Interviewer: The target is a PadR-like family transcriptional regulator from Actinomycetes.

Target sequence: MTGPLLDVLEVLLEHAGGREKPYGWVIMKAVGRSGPTVYGVLDRLEEWGWVTGTWEELSEDEGRPRRRCYEVTPTGRVRAEALLMQRNRPARGFTLFRSPVSDGAR

Starting minibinder: NKITKDEAYEISDYLYNEVLRIAEENGIKDRKLILAIHILALKRVLKHYNFVWPDMDYEEDEVTEEMVEEAKELIKKLGIDKIIEKLMQ

Backbone model:
Amino acid sequence: MTGPLLDVLEVLLEHAGGREKPYGWVIMKAVGRSGPTVYGVLDRLEEWGWVTGTWEELSEDEGRPRRRCYEVTPTGRVRAEALLMQRNRPARGFTLFRSPVSDGAR
Amino acid sequence: NKITKDEAYEISDYLYNEVLRIAEENGIKDRKLILAIHILALKRVLKHYNFVWPDMDYEEDEVTEEMVEEAKELIKKLGIDKIIEKLMQ
Repeated sequence: MTGPLLDVLEVLLEHAGGREKPYGWVIMKAVGRSGPTVYGVLDRLEEWGWVTGTWEELSEDEGRPRRRCYEVTPTGRVRAEALLMQRNRPARGFTLFRSPVSDGAR
Repeated sequence: NKITKDEAYEISDYLYNEVLRIAEENGIKDRKLILAIHILALKRVLKHYNFVWPDMDYEEDEVTEEMVEEAKELIKKLGIDKIIEKLMQ
């Protein structure tokens, strides 16, 4: 549960400030893991309320199948950032920049 | 007859989305059962293309043998086998 879950969270946090929500193909390619592994993680994250999946909105003229897109929820963002920090895996750009708050000579 | 890793990602994403959509339309809410259906459907397509994904078989407490048997039946009942056949052409 730990490795794949943390990998998916990092990817989702990297996209949290972006214009488009990643769909499954994007996430799988970014983490380099199989579809079943990634979807099992995403399902669990949705069950926890950390992630929400929504069906893409397409115009009626777009005939392609709709894709399920994912984003972290506000609760999920806080929880995922804390978990990644606890595991010594500060997310690469899970905010637009690393915490700007400095508390001195650290 | 071979596929690339990128094509396997595309197949997996397409299958998952279709399985999830069909499950929702038919009132199936058990996400572990939906995952089992997806795994079985994907394995058939990837076997056809001789593609191997090392972490395909998720054997934790989330997917039981009983769920696997039910998933096989649902693939037939819900027409998911037709989607599998289309992907193998």

Designer: Every structure and binding outcome here is a computed prediction, not a measurement.

Interviewer: In the binder's first helix, Y14 rests on target P65 and E24 hydrogen-bonds to target W55. Is binding gained or reduced with Y to V at position 14 and E to H at position 24?

Designer: Predicted binding is reduced, so the starting design stays. V14 only grazes P65, and H24 has no lasting contact. Either loss could be responsible.

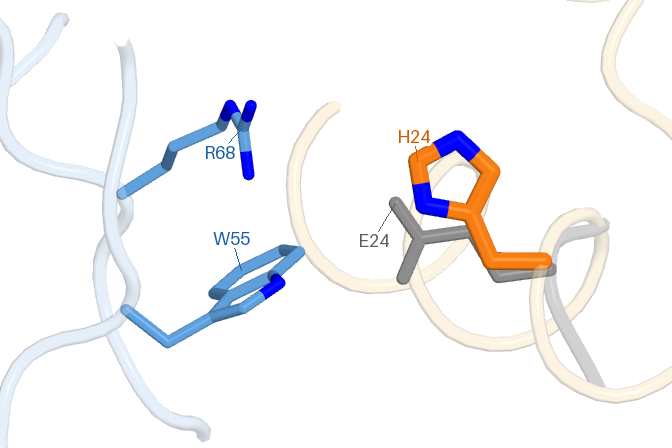
E to H at position 24 near target W55 and R68, with the old side chain gray, the new orange and target residues blue. Here and below, any dashes link polar atoms that lie close in one sampled model; the description keeps to bonds found in a majority of the models.

Interviewer: Along that helix, E10 leans on target W25 and E18 skims target P65. Do E to A at position 10 and E to I at position 18 improve affinity?

Designer: No, predicted affinity drops. Neither replacement holds the target, and binder R21 and E24 let go of target W55, which may contribute.

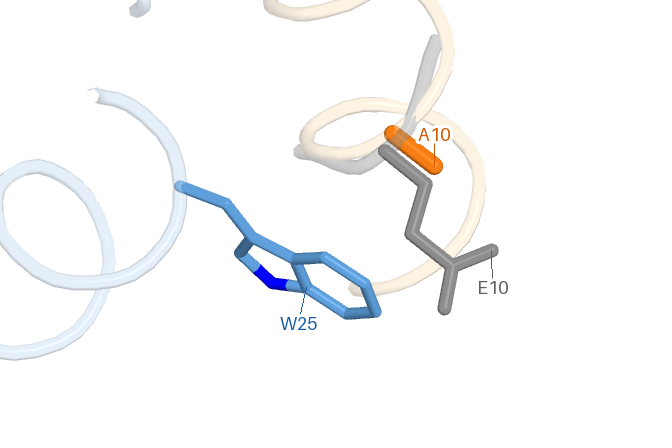
E to A at position 10, beside target W25.

Interviewer: Binder R31, in helix two, forms salt bridges with target D43 and E46, while Y58, in helix three, brushes target R44. How do R to Y at position 31 and Y to W at position 58 alter recognition?

Designer: Modelled recognition worsens sharply. Y31 still touches D43, while W58 finds no stable partner. Removing a positive charge beside two acids is a plausible cause.

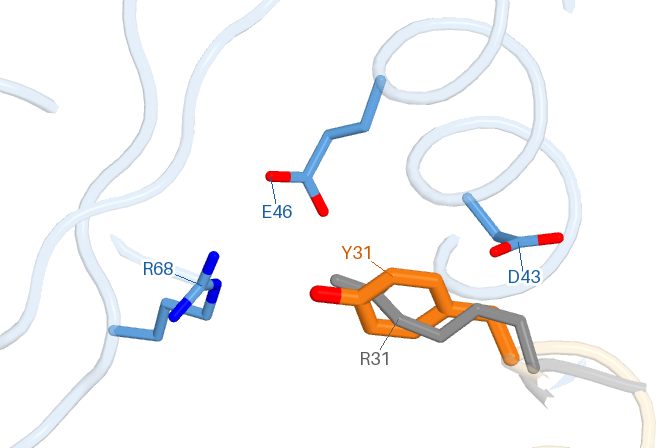
R to Y at position 31, with target D43, E46 and R68.

Interviewer: Binder D6, in helix one, pairs with target K29, and loop residue D55 hydrogen-bonds to target S34 and T37. Would D to G at position 6 with D to Q at position 55 be a gain or a loss?

Designer: A large predicted loss. The salt bridge and those hydrogen bonds vanish, and Q55 merely skims target G32 and R33. Short aspartate probably fits the target's hydroxyls better, though glycine may also loosen the helix.

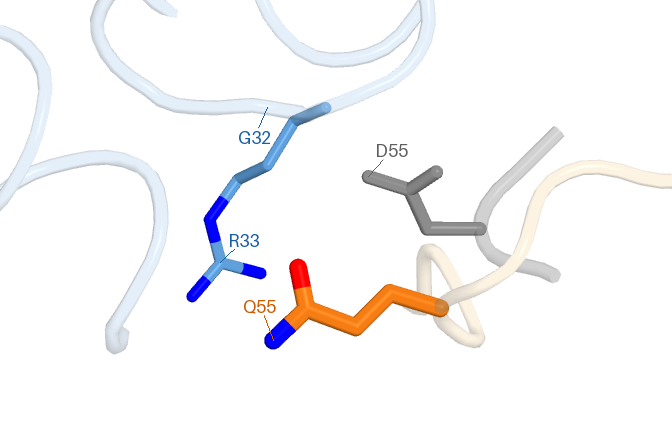
D to Q at position 55 near target G32 and R33, with the old binder overlaid on the new pose.

Interviewer: In helix one, D13 lies against target Y23, G24 and W25 and hydrogen-bonds to Y39; binder E10 also touches W25. Is binding gained or reduced with E to M at position 10 and D to G at position 13?

Designer: Reduced, in the prediction. M10 keeps the W25 contact, but G13 hardly reaches the target. Glycine may leave a gap or destabilise the helix.

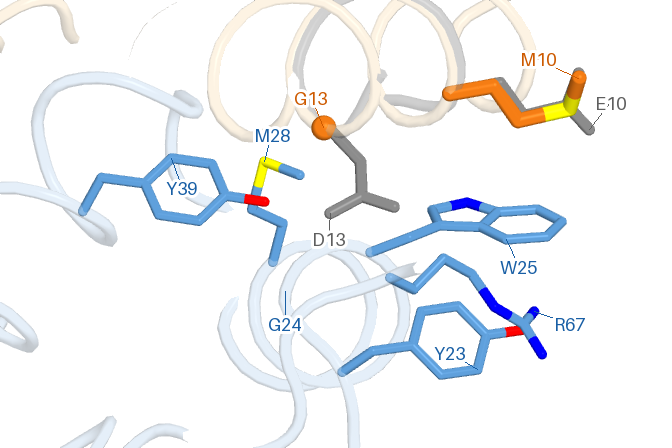
D to G at position 13 and E to M at position 10, with target Y23, W25 and Y39.

Interviewer: In helix one, Y9 covers target W25, M28 and K29, and R21 meets target W55; the binder's loop residue W53 touches target S34. Do Y to E at position 9, R to M at position 21 and W to Y at position 53 improve affinity?

Designer: No, computed affinity falls steeply. M21 and Y53 keep their partners, but E9 makes only glancing contacts, so I suspect the missing ring at position 9.

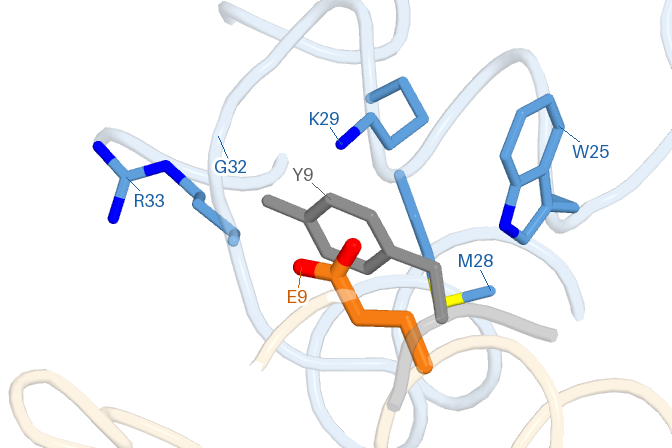
Y to E at position 9, near target W25, M28 and K29.

Interviewer: Binder R21 and E24 both engage target W55. How do R to K at position 21 and E to N at position 24 alter recognition?

Designer: Predicted recognition worsens. K21 stays against W55, but N24 loses the hydrogen bond, perhaps because it is shorter.

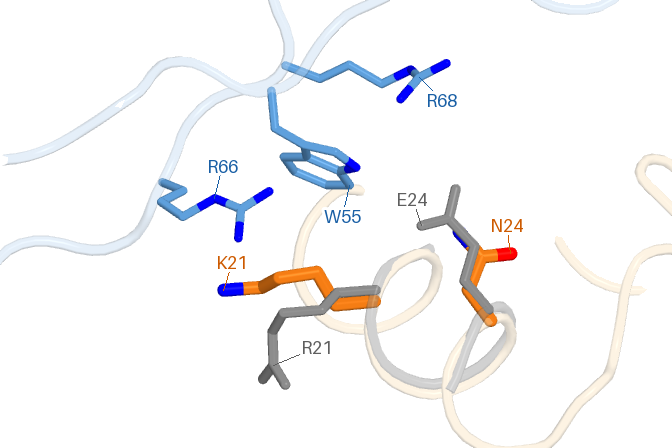
R to K at position 21 and E to N at position 24, with target W55, R66 and R68.

Interviewer: N17, in helix one, touches target W55, while E59, in helix three, has no regular partner. Would N to D at position 17 with E to N at position 59 be a gain or a loss?

Designer: A predicted gain, making this the best design so far. D17 keeps W55, reaches target R67 and R68, and hydrogen-bonds to the R68 backbone. N59 stays unengaged. A negative charge probably suits this arginine-rich stretch.

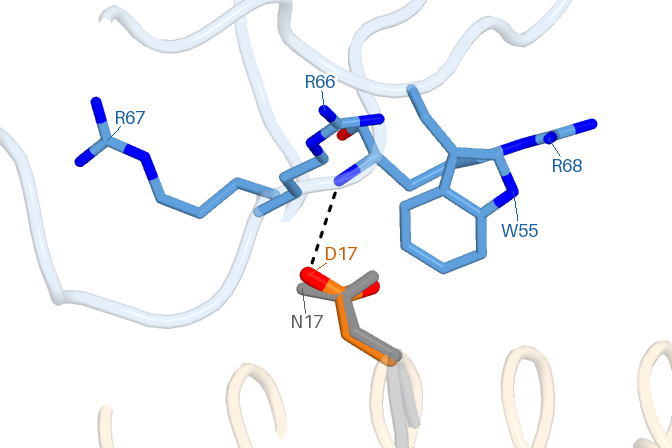
N to D at position 17, with target W55, R67 and R68.

Interviewer: Binder R31 now pairs with target D43. Is binding gained or reduced with R to K at position 31?

Designer: Expected binding is reduced. K31 touches D43, but its salt bridge goes to target E46, and it sits near the like charge of target R68. Arginine's broader tip may fit this setting better.

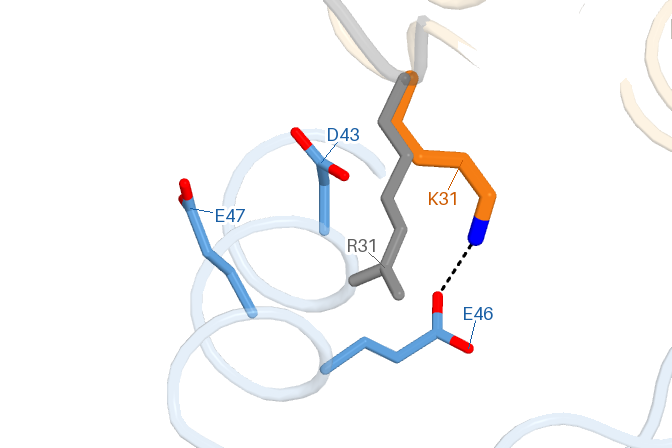
R to K at position 31, beside target D43, E46 and E47.

Interviewer: Binder E10 and R21 rest on target W25 and W55, respectively. Do E to D at position 10 and R to M at position 21 improve affinity?

Designer: No, predicted affinity is steady, and neither mutation is kept. D10 hydrogen-bonds to W25 and M21 lies against W55, so both tryptophans keep a partner.

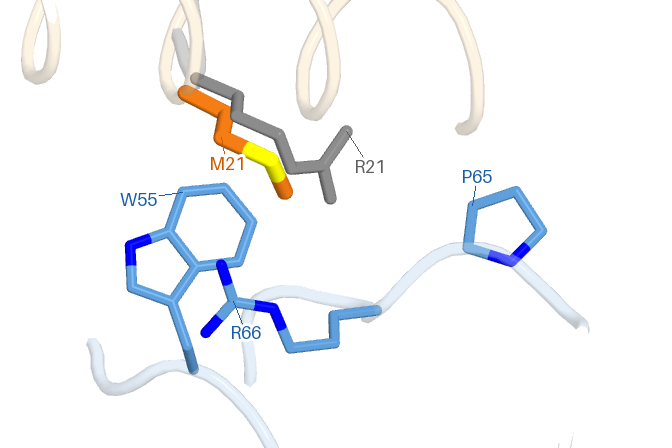
R to M at position 21, with target W55, P65 and R66.

Interviewer: S12, in helix one, touches target M28, and H38, in helix two, meets target P36 and Y39. How do S to H at position 12 and H to L at position 38 alter recognition?

Designer: Modelled recognition is far worse. H12 retains M28, but L38 loses P36, and the binder shifts, breaking other contacts along helix one. Histidine may be too bulky at position 12.

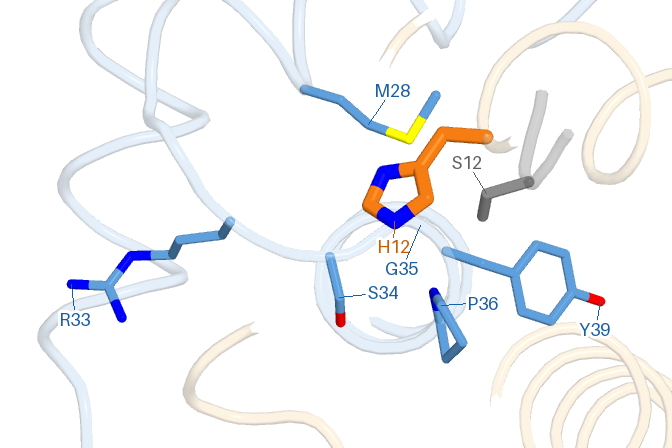
S to H at position 12, near target M28, P36 and Y39.

Interviewer: Binder D6 pairs with target K29, Y14 touches target P65, and the D55 backbone bonds to target S34 and T37. Would D to E at position 6, Y to N at position 14 and D to E at position 55 be a gain or a loss?

Designer: A large computed loss. E6 preserves the salt bridge, but N14 disengages and E55 loses the hydrogen bonds. As with glutamine, the longer side chain seems to fit that loop poorly, though it isn't tested alone.

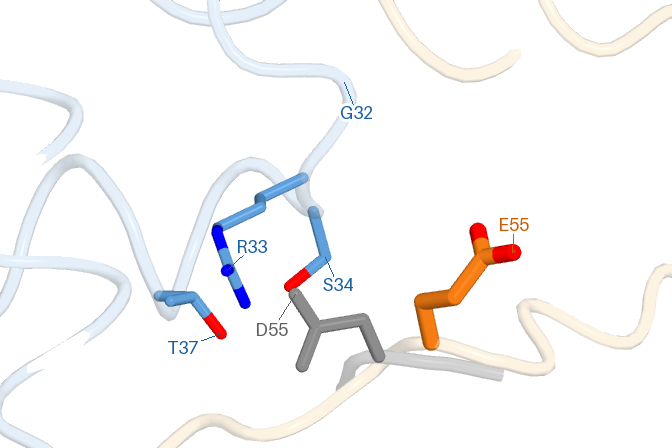
D to E at position 55, with target S34 and T37.

Interviewer: Binder D13 touches target Y23 and W25, hydrogen-bonding to the W25 backbone and to Y39. Is binding gained or reduced with D to A at position 13?

Designer: Predicted binding is gained, and the mutation is carried forward. A13 simply rests against W25, so the contacts alone don't explain it. Perhaps stripping water from aspartate costs more than its bonds repay, while alanine, unlike glycine, supports the helix.

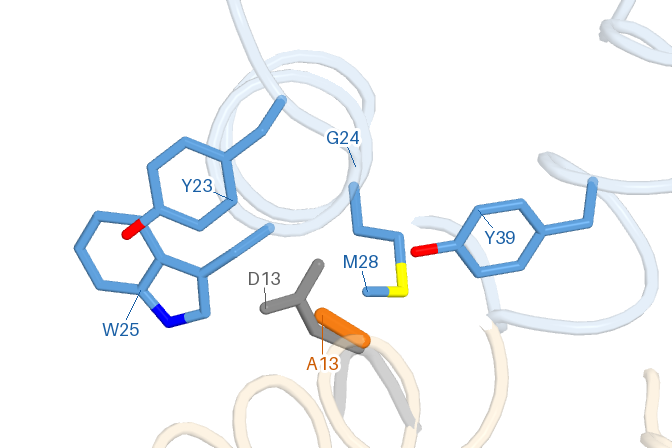
D to A at position 13, with target Y23, W25 and Y39.

Interviewer: Binder D17 contacts target W55, R67 and R68. Does D to N at position 17 improve affinity?

Designer: No, predicted affinity drops. N17 keeps only W55, and binder R21 loses a hydrogen bond to the target's R66 backbone. This reversal isolates the aspartate's benefit, which likely comes from its charge.

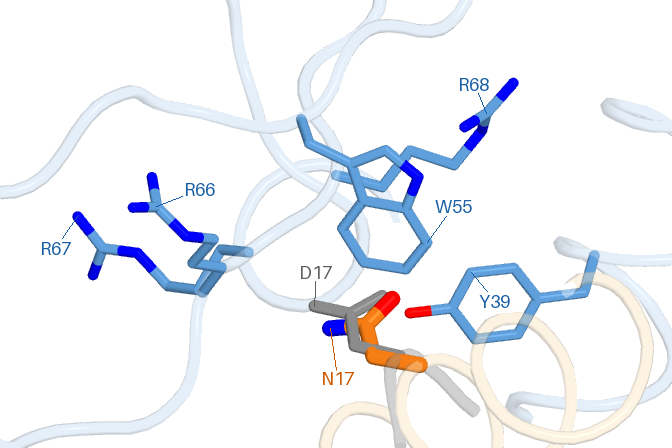
D to N at position 17, with target W55, R66, R67 and R68.

Interviewer: Binder H38 meets target P36 and Y39, its helix neighbour L42 touches P36, and binder W53 touches target S34. How do H to Y at position 38, L to I at position 42 and W to F at position 53 alter recognition?

Designer: Computed recognition improves, and all three join the best design so far. Each keeps its partners, Y38 adds target G35, and binder D55 gains hydrogen bonds to target S34 and T37. Together they may fit more snugly around P36.

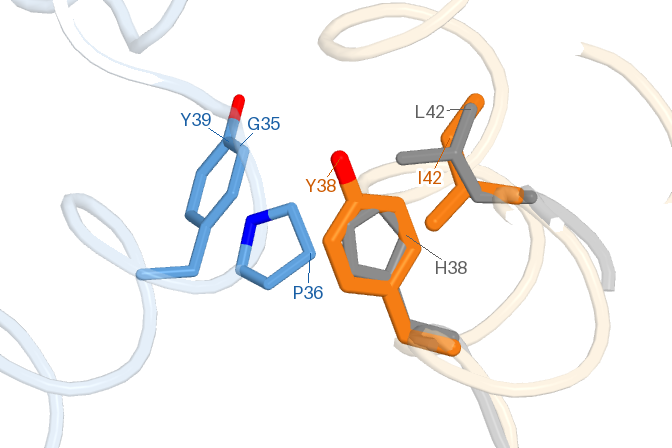
H to Y at position 38 and L to I at position 42, with target G35, P36 and Y39.

Interviewer: Binder E10 touches target W25, and E62, in helix three, pairs with target R44. Would E to F at position 10 with E to S at position 62 be a gain or a loss?

Designer: Neither, by prediction, so they aren't kept. F10 only brushes W25 and S62 loses the salt bridge. New bridges from binder K32 to target D43 and E47 may compensate.

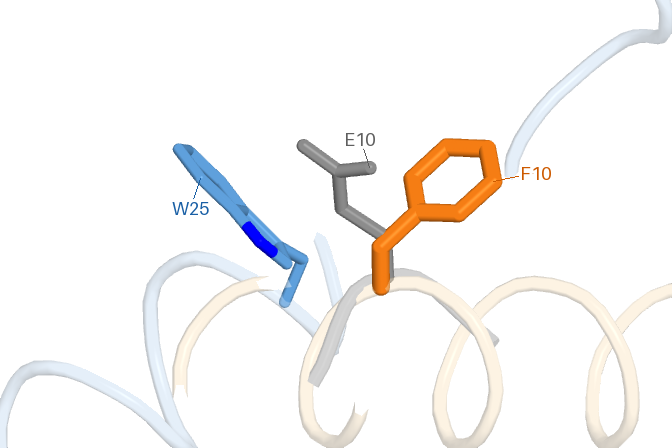
E to F at position 10, beside target W25.

Interviewer: Binder E24 bonds with target W55 and R68, and R31 with target D43 and E46. Is binding gained or reduced with E to M at position 24 and R to K at position 31?

Designer: Neither; predicted binding is about the same, and the variant is set aside. M24 lies against W55 and K31 keeps only the E46 bridge. Why lysine is tolerated here but not earlier is unclear from the contacts.

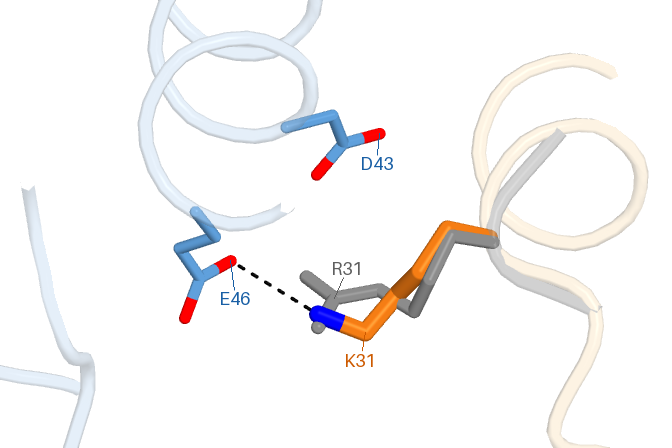
R to K at position 31, with target D43 and E46.

Interviewer: Binder R21 touches target W55 and bonds to the R66 backbone, while Y58 now meets target M1, P4 and T37. Do R to D at position 21 and Y to L at position 58 improve affinity?

Designer: No, expected affinity is steady, so neither is adopted. D21 keeps W55 and forms a salt bridge with R66, possibly offsetting the contacts lost at position 58.

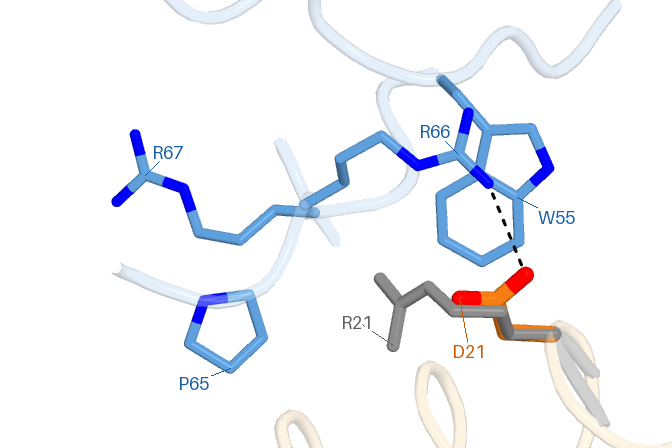
R to D at position 21, with target W55 and R66.

Interviewer: Binder A13 touches target W25, E24 engages target W55 and R68, and N59 now bonds to the target's P36 backbone. How do A to S at position 13, E to L at position 24 and N to F at position 59 alter recognition?

Designer: Modelled recognition is essentially unchanged, and the best design so far stands. S13 keeps W25 and L24 disengages, while F59 settles against target T37, G40 and V41, perhaps balancing the lost bonds.

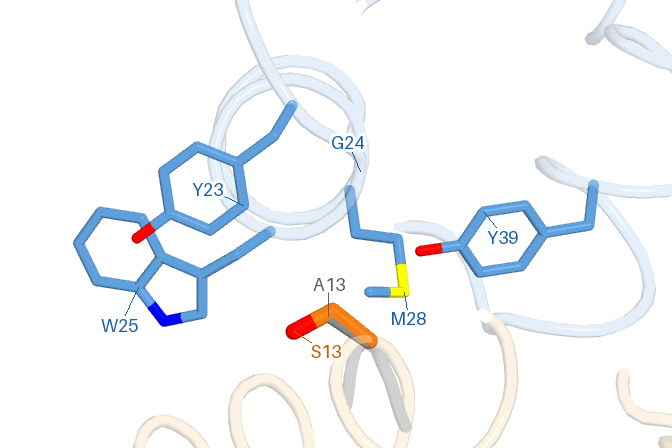
A to S at position 13, near target W25 and Y39.

Interviewer: Which design is best overall?

Designer: The one carrying A13, D17, Y38, I42, F53 and N59. Its interface is confidently modelled, and it is predicted to bind far better than the start.

Final sequence: NKITKDEAYEISAYLYDEVLRIAEENGIKDRKLILAIYILAIKRVLKHYNFVFPDMDYNEDEVTEEMVEEAKELIKKLGIDKIIEKLMQ

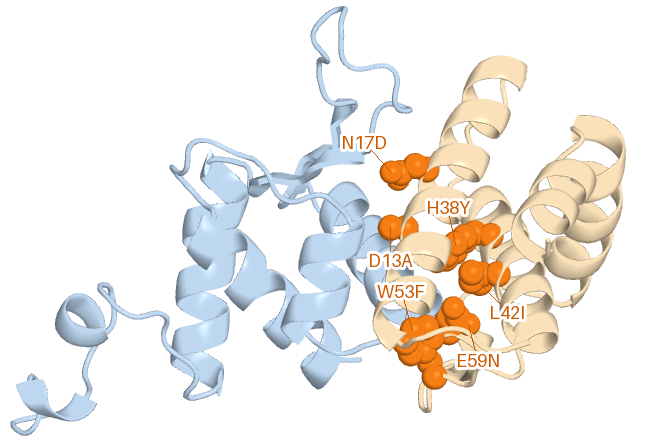
The final complex, with the target pale blue, the binder pale orange and side chains that differ from the start as orange spheres.

Interviewer: What does this target want from a binder?

Designer: On helix one, the predictions favor a small alanine at position 13 against target W25, and aspartate at 17 beside target R67 and R68. On helix two, they favor a positive charge at 31 facing target D43 and E46, with arginine the safer choice. Single mutations support those three residues.

Combined mutations suggest the rest: tyrosine at 9 and a small residue at 12 over target M28, tyrosine at 38 and isoleucine at 42 around target P36, and phenylalanine at 53 with aspartate at 55 by target S34. Binder positions 10, 21, 24, 58, 59 and 62 accept some substitutions, depending on context.

The predictions argue against lengthening the aspartate at 55, removing the charge at 17 or 31, adding bulk at 12, replacing the ring at 9 with an acid, or placing glycine on the contact face of helix one.